Single replacements in a nanobody directed at a Sphingomonas PilZ domain

The nanobody covers a patch of strands and adjoining loops on a PilZ domain-containing protein from Sphingomonas. This surface mixes aromatic and aliphatic side chains with acidic and basic ones. All structures and binding outcomes described here come from computation, and none has been measured.

Target sequence: MTDTRKSERIPLNCEVEFKRHGDARYRVDLLDFSPQGCCLSPPVRVEEGESISLRIPDMAAIHGRIAWVRDWKAGVEFDHPFHEAVFNLVVRRLEGPSGTS

Starting nanobody sequence: QVQLQESGGGLVQAGGSLRLTCALSERTNIINALGWFRQPPGKEREFVASLHVETGEIHYTDSVKGRFTISRDNAENTLYLQMNSLKTEDTAVYYCAALARSRGSPGRVEEYWGQGTQVTVSS

Computed backbone of the complex, before any changes:
């Protein structure tokens, strides 16, 4: 699945903060990223319903909840999904200037 | 590029033990997680165990807890699955897998899979 889905092609170096533990932060890479949520491999044990935040450089934190946990993956649903236009700007920033128009 | 090669499979009697080895070969990738999966005869591939590389966090599917142990040797770049108290229902092709991204170019985390090694547990 290379080259066919831009929104799933973002290598994000994000920090994840688990509200259950306060200031615990881990660098993660996302497996996918959409206006409504993302998929990641959790760096620690997580449970459905757990609140988290993602920190993308130069942006406000994105708040969400663990929607599902399956095997080595977990899905995050954002509390406030991005508007499509905002999401596209975020994706463009993270892909950098060389990969898009 | 992550290349994965499993070894250590074979025929073993129920109650016996087997250790699977996965040799990892990579040059430009950052590995996020490593894991073992299996495909029983006539069934879909299923999760067995995983290890998150940065934190060492480990997860097992319920049916293998207390019997299987996942571990990694960073110096040898090798992933292991120690399987004790084997049961006939553990019979499957076992796959090593990795979640990794390229260090040298923009990309996304991708799944890499080995070719599989057969484990057969006889009663």
């Amino acid at each position: 699945m290379t080259d066919t889905r831009k929104s799933e092609r973002i290598p994000l170096n994000c920090e994840v903060e688990f509200k259950r533990h306060g200031d615990a932060r881990y660098r993660v890479d996302l497996l996918d990223f959409s206006p409504q949520g993302c998929c990641l491999s959790p760096p620690v044990r997580v449970e459905e319903g757990e609140s988290i935040s993602l920190r993308i450089p130069d942006m406000a934190a994105i708040h969400g909840r663990i929607a599902w946990v399956r095997d080595w993956k977990a899905g995050v649903e954002f509390d406030h999904p991005f508007h499509e236009a905002v999401f596209n700007l975020v994706v463009r920033r993270l892909e950098g200037p060389s990969g898009t128009s | 590029q992550v290349q994965l090669q499993e070894s250590g499979g074979g025929l073993v009697q129920a109650g016996g033990s087997l250790r699977l080895t996965c040799a990892l070969s990579e040059r430009t990738n950052i590995i996020n997680a490593l894991g073992w999966f299996r495909q029983p005869p006539g069934k879909e591939r299923e999760f067995v165990a995983s290890l998150h590389v940065e934190t060492g966090e480990i997860h097992y599917t319920d049916s293998v807890k207390g019997r299987f142990t996942i571990s990694r040797d960073n110096a040898e770049n090798t992933l292991y699955l120690q399987m004790n108290s084997l049961k006939t229902e553990d019979t499957a092709v076992y796959y090593c897998a990795a979640l990794a991204r390229s260090r040298g170019s923009p990309g996304r985390v991708e799944e890499y899979w080995g070719q599989g090694t057969q484990v057969t547990v006889s009663s």

Residues are numbered sequentially along each chain, without an antibody numbering scheme. In the starting model, binder residues Ala33, Phe37, Ser50, Ala97 and Leu99 surround target Trp72, while CDR2 lies along the target loop from Pro43 to Arg45. In CDR3, Arg101 and Glu111 form salt bridges with target Asp29 and Lys73, respectively. Each mutant is made from, and compared with, the best design so far, called the working design.

T55N, in CDR2, is predicted to weaken binding. Binder Thr55 packs against target Tyr26 and Pro43 and hydrogen-bonds to the Pro43 backbone, whereas asparagine keeps only the Tyr26 contact. The branched threonine probably presents its methyl and hydroxyl groups in a way the amide cannot copy. A close approach between binder Lys65 and target Arg45, both positive, also disappears, but evidently does not compensate.

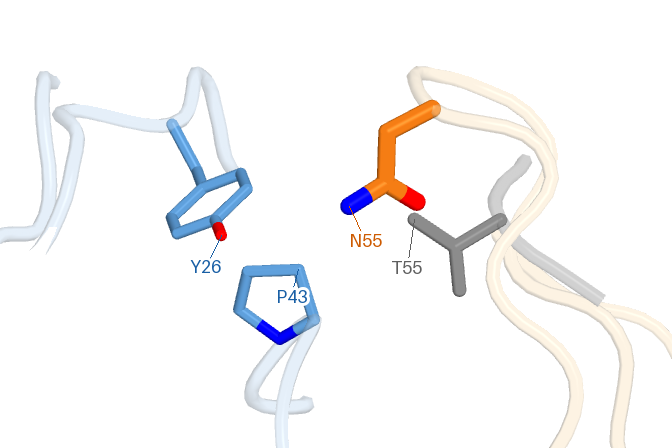
T55N beside target Tyr26 and Pro43, with the old side chain in gray, the new one in orange and target residues in blue. Dashes in these pictures mark polar contacts in a single prediction; the discussion ignores those that don't recur across predictions.

G35Y, in CDR1, underperforms by a wide margin in silico. Binder Gly35 only grazes target Trp72, and the tyrosine mutant cannot be placed on the target with confidence. Having no side chain, glycine may leave room that the indole ring needs.

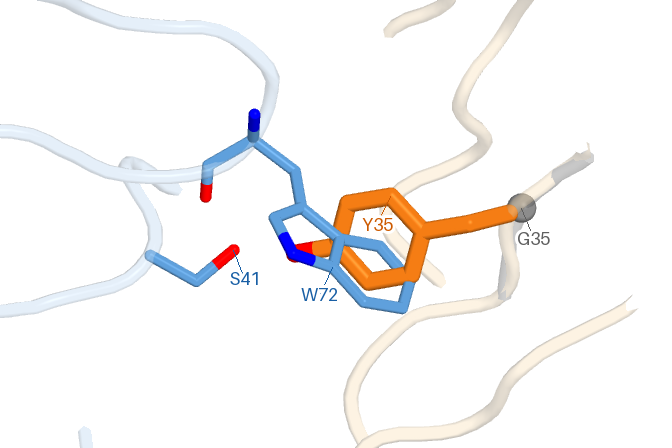
G35Y laid onto the working design's pose, with target Ser41 and Trp72.

With A97H, in CDR3, the modelled interaction gets much weaker. The methyl group of binder Ala97 rests against target Trp72, but histidine yields no reliable complex. Its larger, more polar ring plausibly crowds the tryptophan.

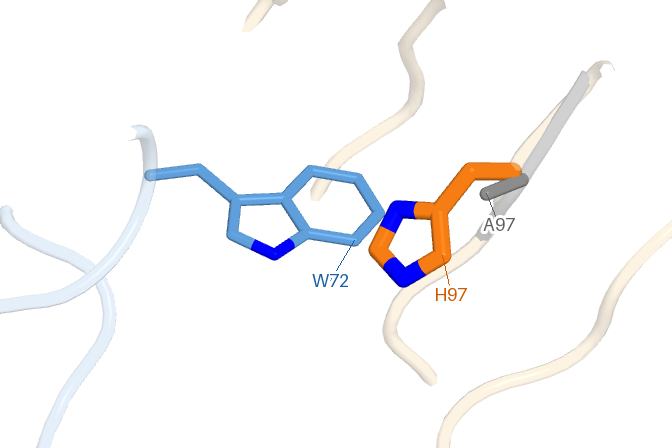
A97H superimposed on the working design's pose near target Trp72.

G35D is predicted to impair binding severely. The glycine's marginal contact with target Trp72 gives way to an uncertain binding mode. Aspartate is much smaller than tyrosine, so even a modest side chain may be too much here, and burying a charge would add to the cost.

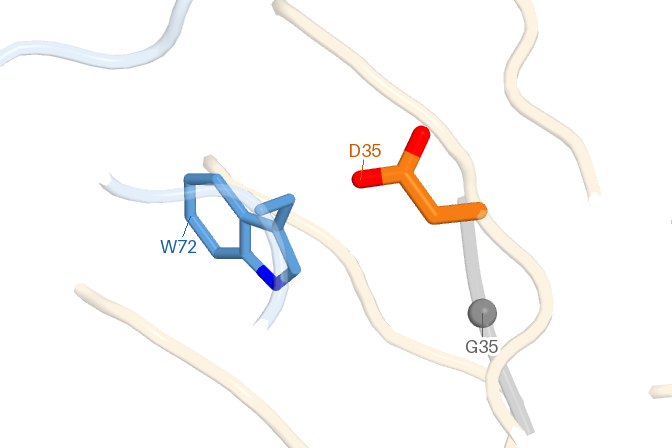
G35D next to target Trp72.

S50F, in CDR2, leaves predicted binding about the same. Binder Ser50 contacts target Trp72, and phenylalanine does so while also reaching Asp71. Elsewhere, binder Pro106 meets target Asn13, and binder Lys65 moves away from target Arg45. Binder Arg101 gains a salt bridge to target Glu15 but approaches the like charge of Arg27. The added contacts bring no net advantage, and the starting sequence remains the working design.

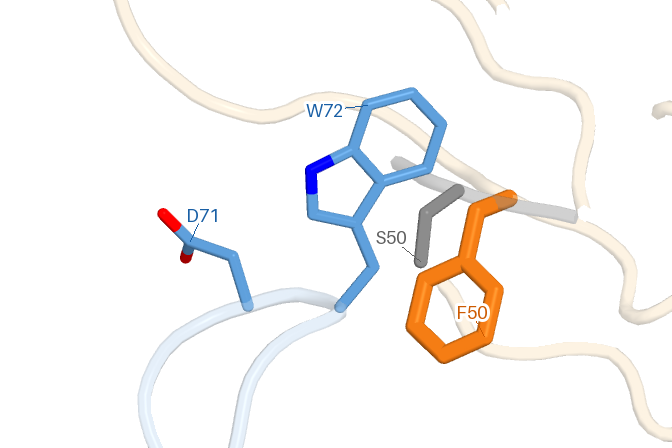
S50F with target Asp71 and Trp72.

A33L, in CDR1, strongly underperforms in silico. Binder Ala33 packs against target Trp72, whereas the leucine mutant has no dependable placement. Both side chains are nonpolar, which points to size as the likely difficulty.

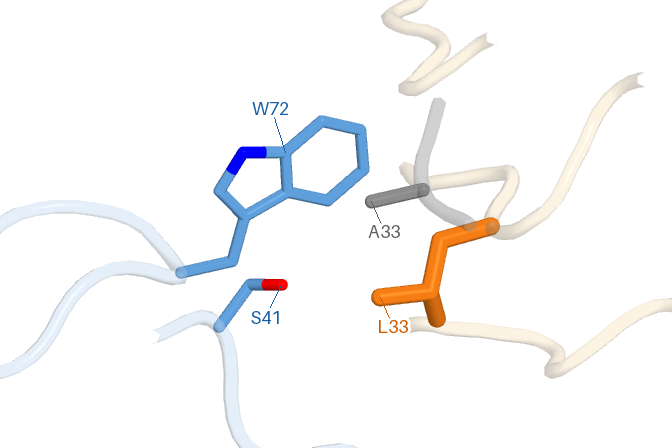
A33L near target Ser41 and Trp72.

The CDR3 replacement E111W is predicted to weaken binding greatly. It removes the carboxylate that pairs with target Lys73, and no confident complex results. Charge loss need not be the cause, since a bulky indole may simply not fit beside target Trp72.

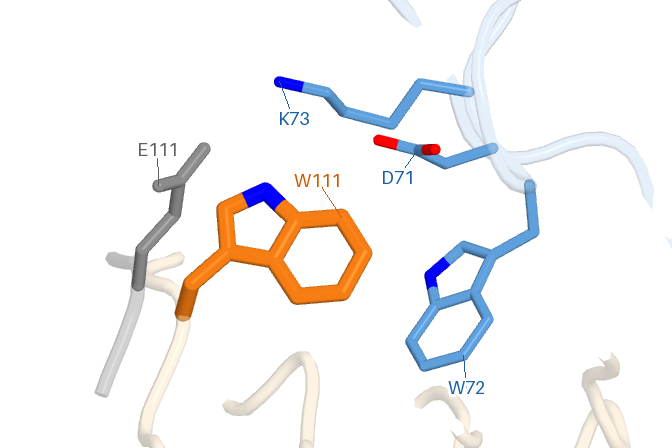
E111W with target Asp71, Trp72 and Lys73.

For A98P, also in CDR3, the modelled interaction is far weaker. Binder Ala98 hardly touches target Trp72, so direct contacts do little to explain why the mutant's pose is unresolved. Proline lacks a backbone NH and may distort the segment carrying binder Ala97 and Leu99.

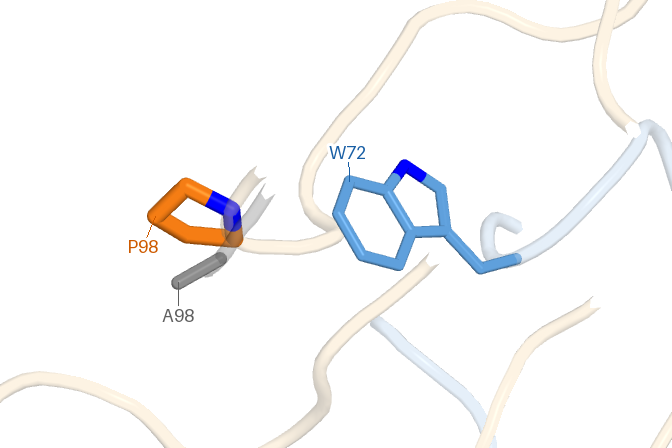
A98P laid onto the working design's pose beside target Trp72.

L99W, in CDR3, is predicted to impair binding substantially. Binder Leu99 packs against target Leu31 and Trp72, a nonpolar setting suited to an aliphatic side chain. Tryptophan gives no trustworthy pose, perhaps because its broad, rigid ring cannot occupy the same space.

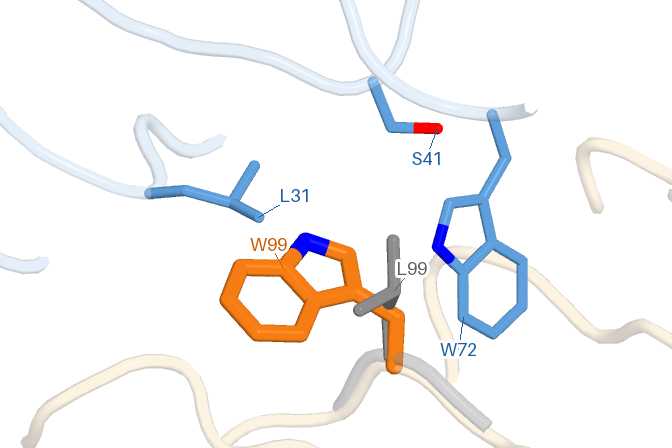
L99W overlaid on the working design's pose, with target Leu31, Ser41 and Trp72.

A97M falls far short of the working design in silico. The alanine packs on target Trp72, and with methionine the binding mode becomes uncertain. Because methionine is flexible and nonpolar, the result suggests that lack of room, more than polarity, also explains the histidine mutant.

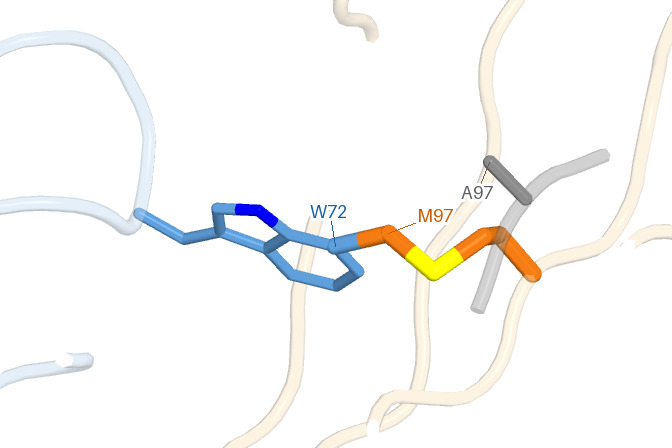
A97M adjacent to target Trp72.

E111D is predicted to strengthen binding. Aspartate keeps the glutamate's salt bridge to target Lys73 and also packs against Trp72. The nanobody shifts, bringing binder Ala33 onto target Pro43 and framework Arg45 into a salt bridge with target Asp71. Binder Phe47 moves from target Asp71 to the target's own Arg45, while binder Thr55 loses its Tyr26 packing and its hydrogen bond to Pro43. The shorter side chain may let the binder seat more favorably around the tryptophan. This mutant becomes the working design.

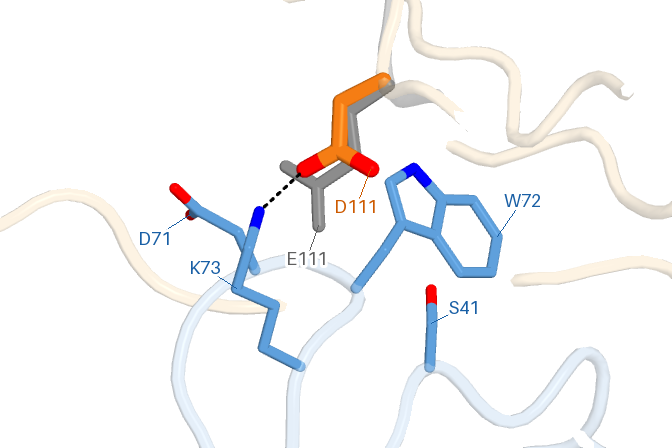
E111D with target Ser41, Asp71, Trp72 and Lys73, the previous binder laid onto the new pose.

With L34Y, in CDR1, the modelled interaction gets much weaker. Neither leucine nor tyrosine makes more than glancing contact with target Trp72, but the pose moves. Binder Ala33 leaves target Pro43 and Trp72, and binder Phe47 leaves target Arg45, while binder His59 and Val109 pick up target Pro43 and Leu31, respectively. This position usually faces the nanobody core, so the effect is probably indirect.

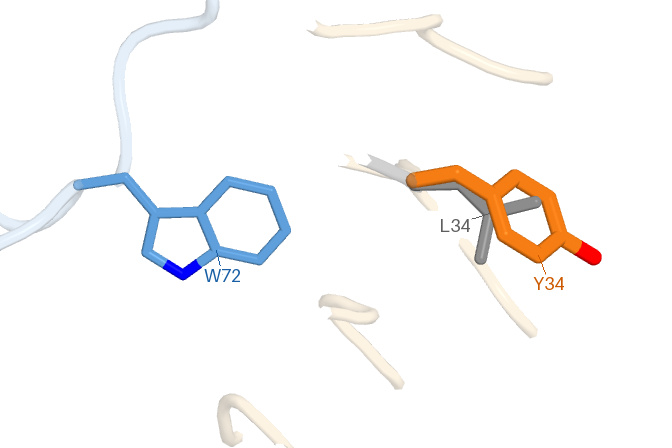
L34Y near target Trp72, the previous binder laid onto the new pose.

S50Q underperforms markedly in silico. Glutamine contacts target Trp72 as serine does, but the nanobody is displaced. Binder Ala33, Phe47 and His52 lose their packing on target Pro43, Arg45 and Val44, respectively, although binder Val109 gains target Leu31. The cost seems to lie in separation from that target loop. Size alone is a doubtful explanation, since phenylalanine is tolerated here in the starting design.

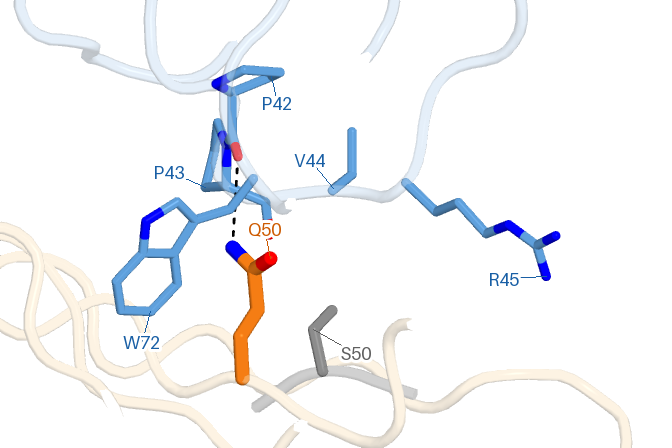
S50Q with target Pro42, Pro43, Val44, Arg45 and Trp72.

L99V is predicted to weaken binding sharply. In the working design, binder Leu99 spans target Ser41, Pro43 and Trp72, and the shorter valine gives no reliable complex. Together with the tryptophan mutant, this suggests that the site needs leucine's reach and shape as well as its hydrophobicity.

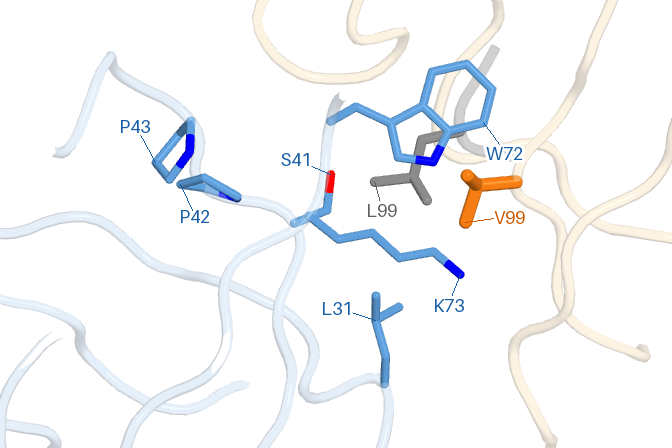
L99V among target Leu31, Ser41, Pro42, Pro43, Trp72 and Lys73.

L34S is predicted to cause a large loss of binding. The leucine scarcely touches target Trp72, yet the serine mutant cannot be positioned with confidence. As both a larger and a smaller side chain fare poorly, binder Leu34 likely supports the CDR1 conformation from within.

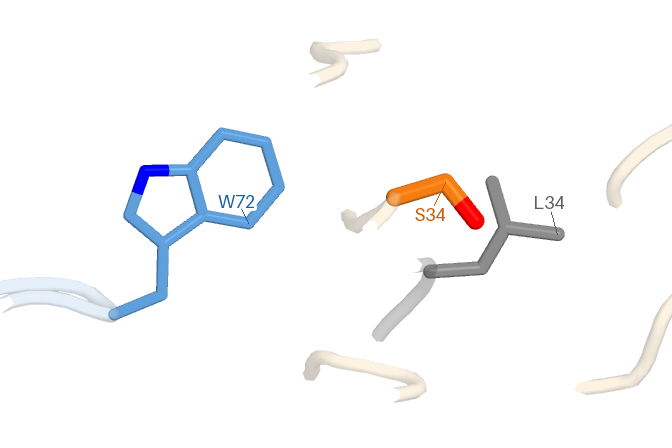
L34S in the vicinity of target Trp72.

A97I performs far below the working design in silico. Alanine still packs against target Trp72 in the shifted pose, and the branched isoleucine leaves the complex ill defined. Histidine, methionine and isoleucine differ in chemistry but all exceed alanine in size, consistent with a tight space against the indole.

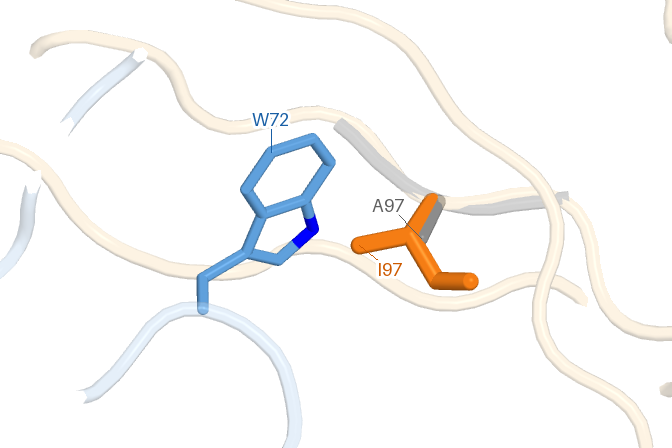
A97I laid onto the working design's pose at target Trp72.

N32K, in CDR1, is predicted to improve binding. Binder Asn32, hydrogen-bonded to target Asp29 at the start, only brushes Pro43 in the working design. Lysine forms salt bridges with target Glu15 and Asp29, and binder Arg101 also gains one to Glu15. A long, positive side chain appears well matched to this acidic patch. The replacement is carried forward, giving the working design N32K/E111D.

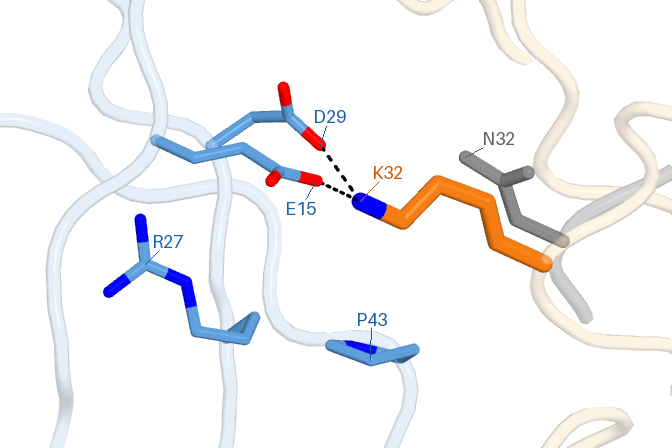
N32K with target Glu15, Arg27, Asp29 and Pro43.

Under S50M, the modelled interaction gets far weaker. Methionine retains the serine's contact with target Trp72, but the pose changes. Binder Ala33, Phe47 and His52 part from target Pro43, Arg45 and Tyr26, respectively. A new hydrogen bond from binder Asp111 to target Trp72 and packing of binder Val109 on target Leu31 do not make up for this. The resemblance to S50Q suggests that the pose adopted after E111D accommodates long side chains poorly here. Phenylalanine is untested in this background.

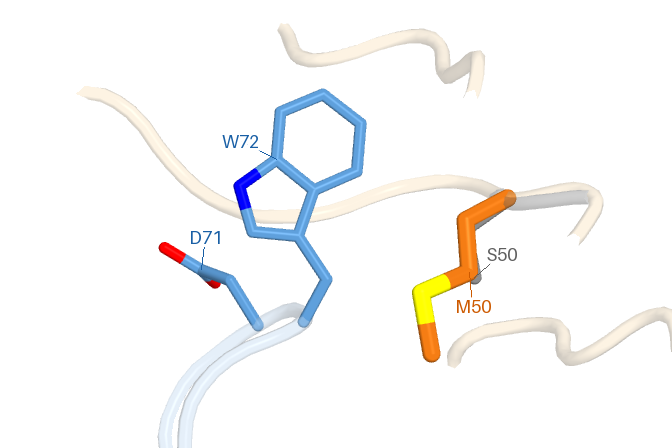
S50M with target Asp71 and Trp72, the previous binder laid onto the new pose.

D111S makes little difference to predicted binding. Binder Asp111 pairs with target Lys73 and packs on Trp72, but also lies near the like charge of Asp71. Serine gives up both the attraction and the repulsion, which may roughly cancel, and only skims Trp72. The salt bridge therefore seems dispensable in this background, and compactness may matter more than charge. The working design keeps aspartate.

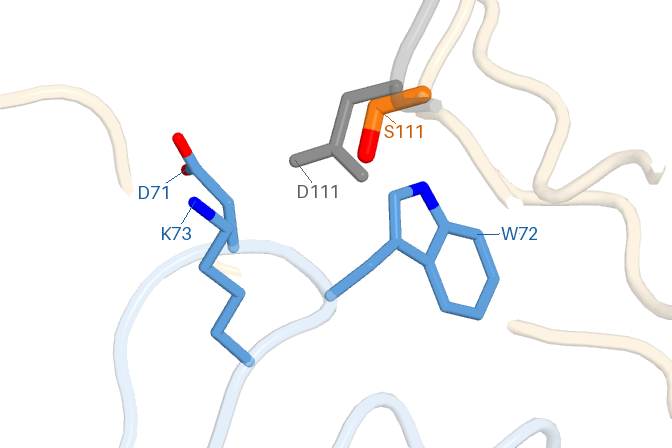
D111S beside target Asp71, Trp72 and Lys73.

The best design overall is N32K/E111D, which far outperforms the starting nanobody in silico and has a confidently predicted interface.

Final nanobody sequence: QVQLQESGGGLVQAGGSLRLTCALSERTNIIKALGWFRQPPGKEREFVASLHVETGEIHYTDSVKGRFTISRDNAENTLYLQMNSLKTEDTAVYYCAALARSRGSPGRVEDYWGQGTQVTVSS

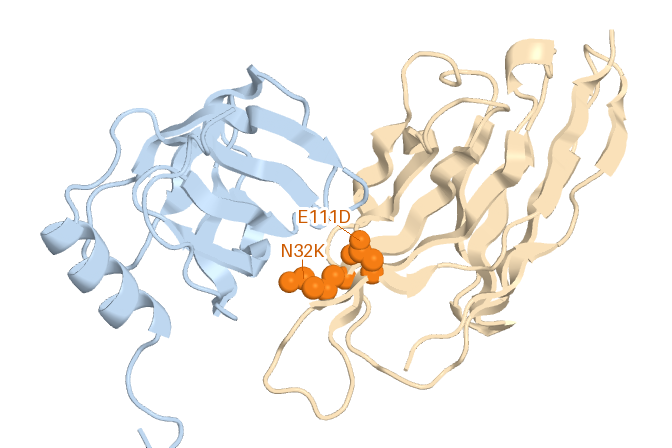
The whole final complex, with the target in pale blue, the binder in pale orange and the side chains at replaced positions 32 and 111 as orange spheres.

For this target, the predictions favor a close-fitting pocket around Trp72, lined by binder Ala33, Phe37, Ser50, Ala97 and Leu99. They favor alanine at binder positions 33 and 97, glycine at 35, and leucine at 99, where it also reaches target Ser41 and Pro43. Binder Leu34 and Ala98 are best retained, probably for structural support. Position 111 suits a short side chain, with aspartate and serine performing alike.

Around this pocket, the predictions favor positive side chains at binder positions 32 and 101, facing target Glu15 and Asp29. The best model also pairs framework Arg45 with target Asp71 and keeps binder Ala33, Phe47, His52 and His59 against the target loop from Pro43 to Arg45. The changes to avoid are added bulk at binder positions 33, 35 and 97, tryptophan at 99 or 111, valine at 99, proline at 98, and glutamine or methionine at 50, both of which loosen the modelled contact with that loop.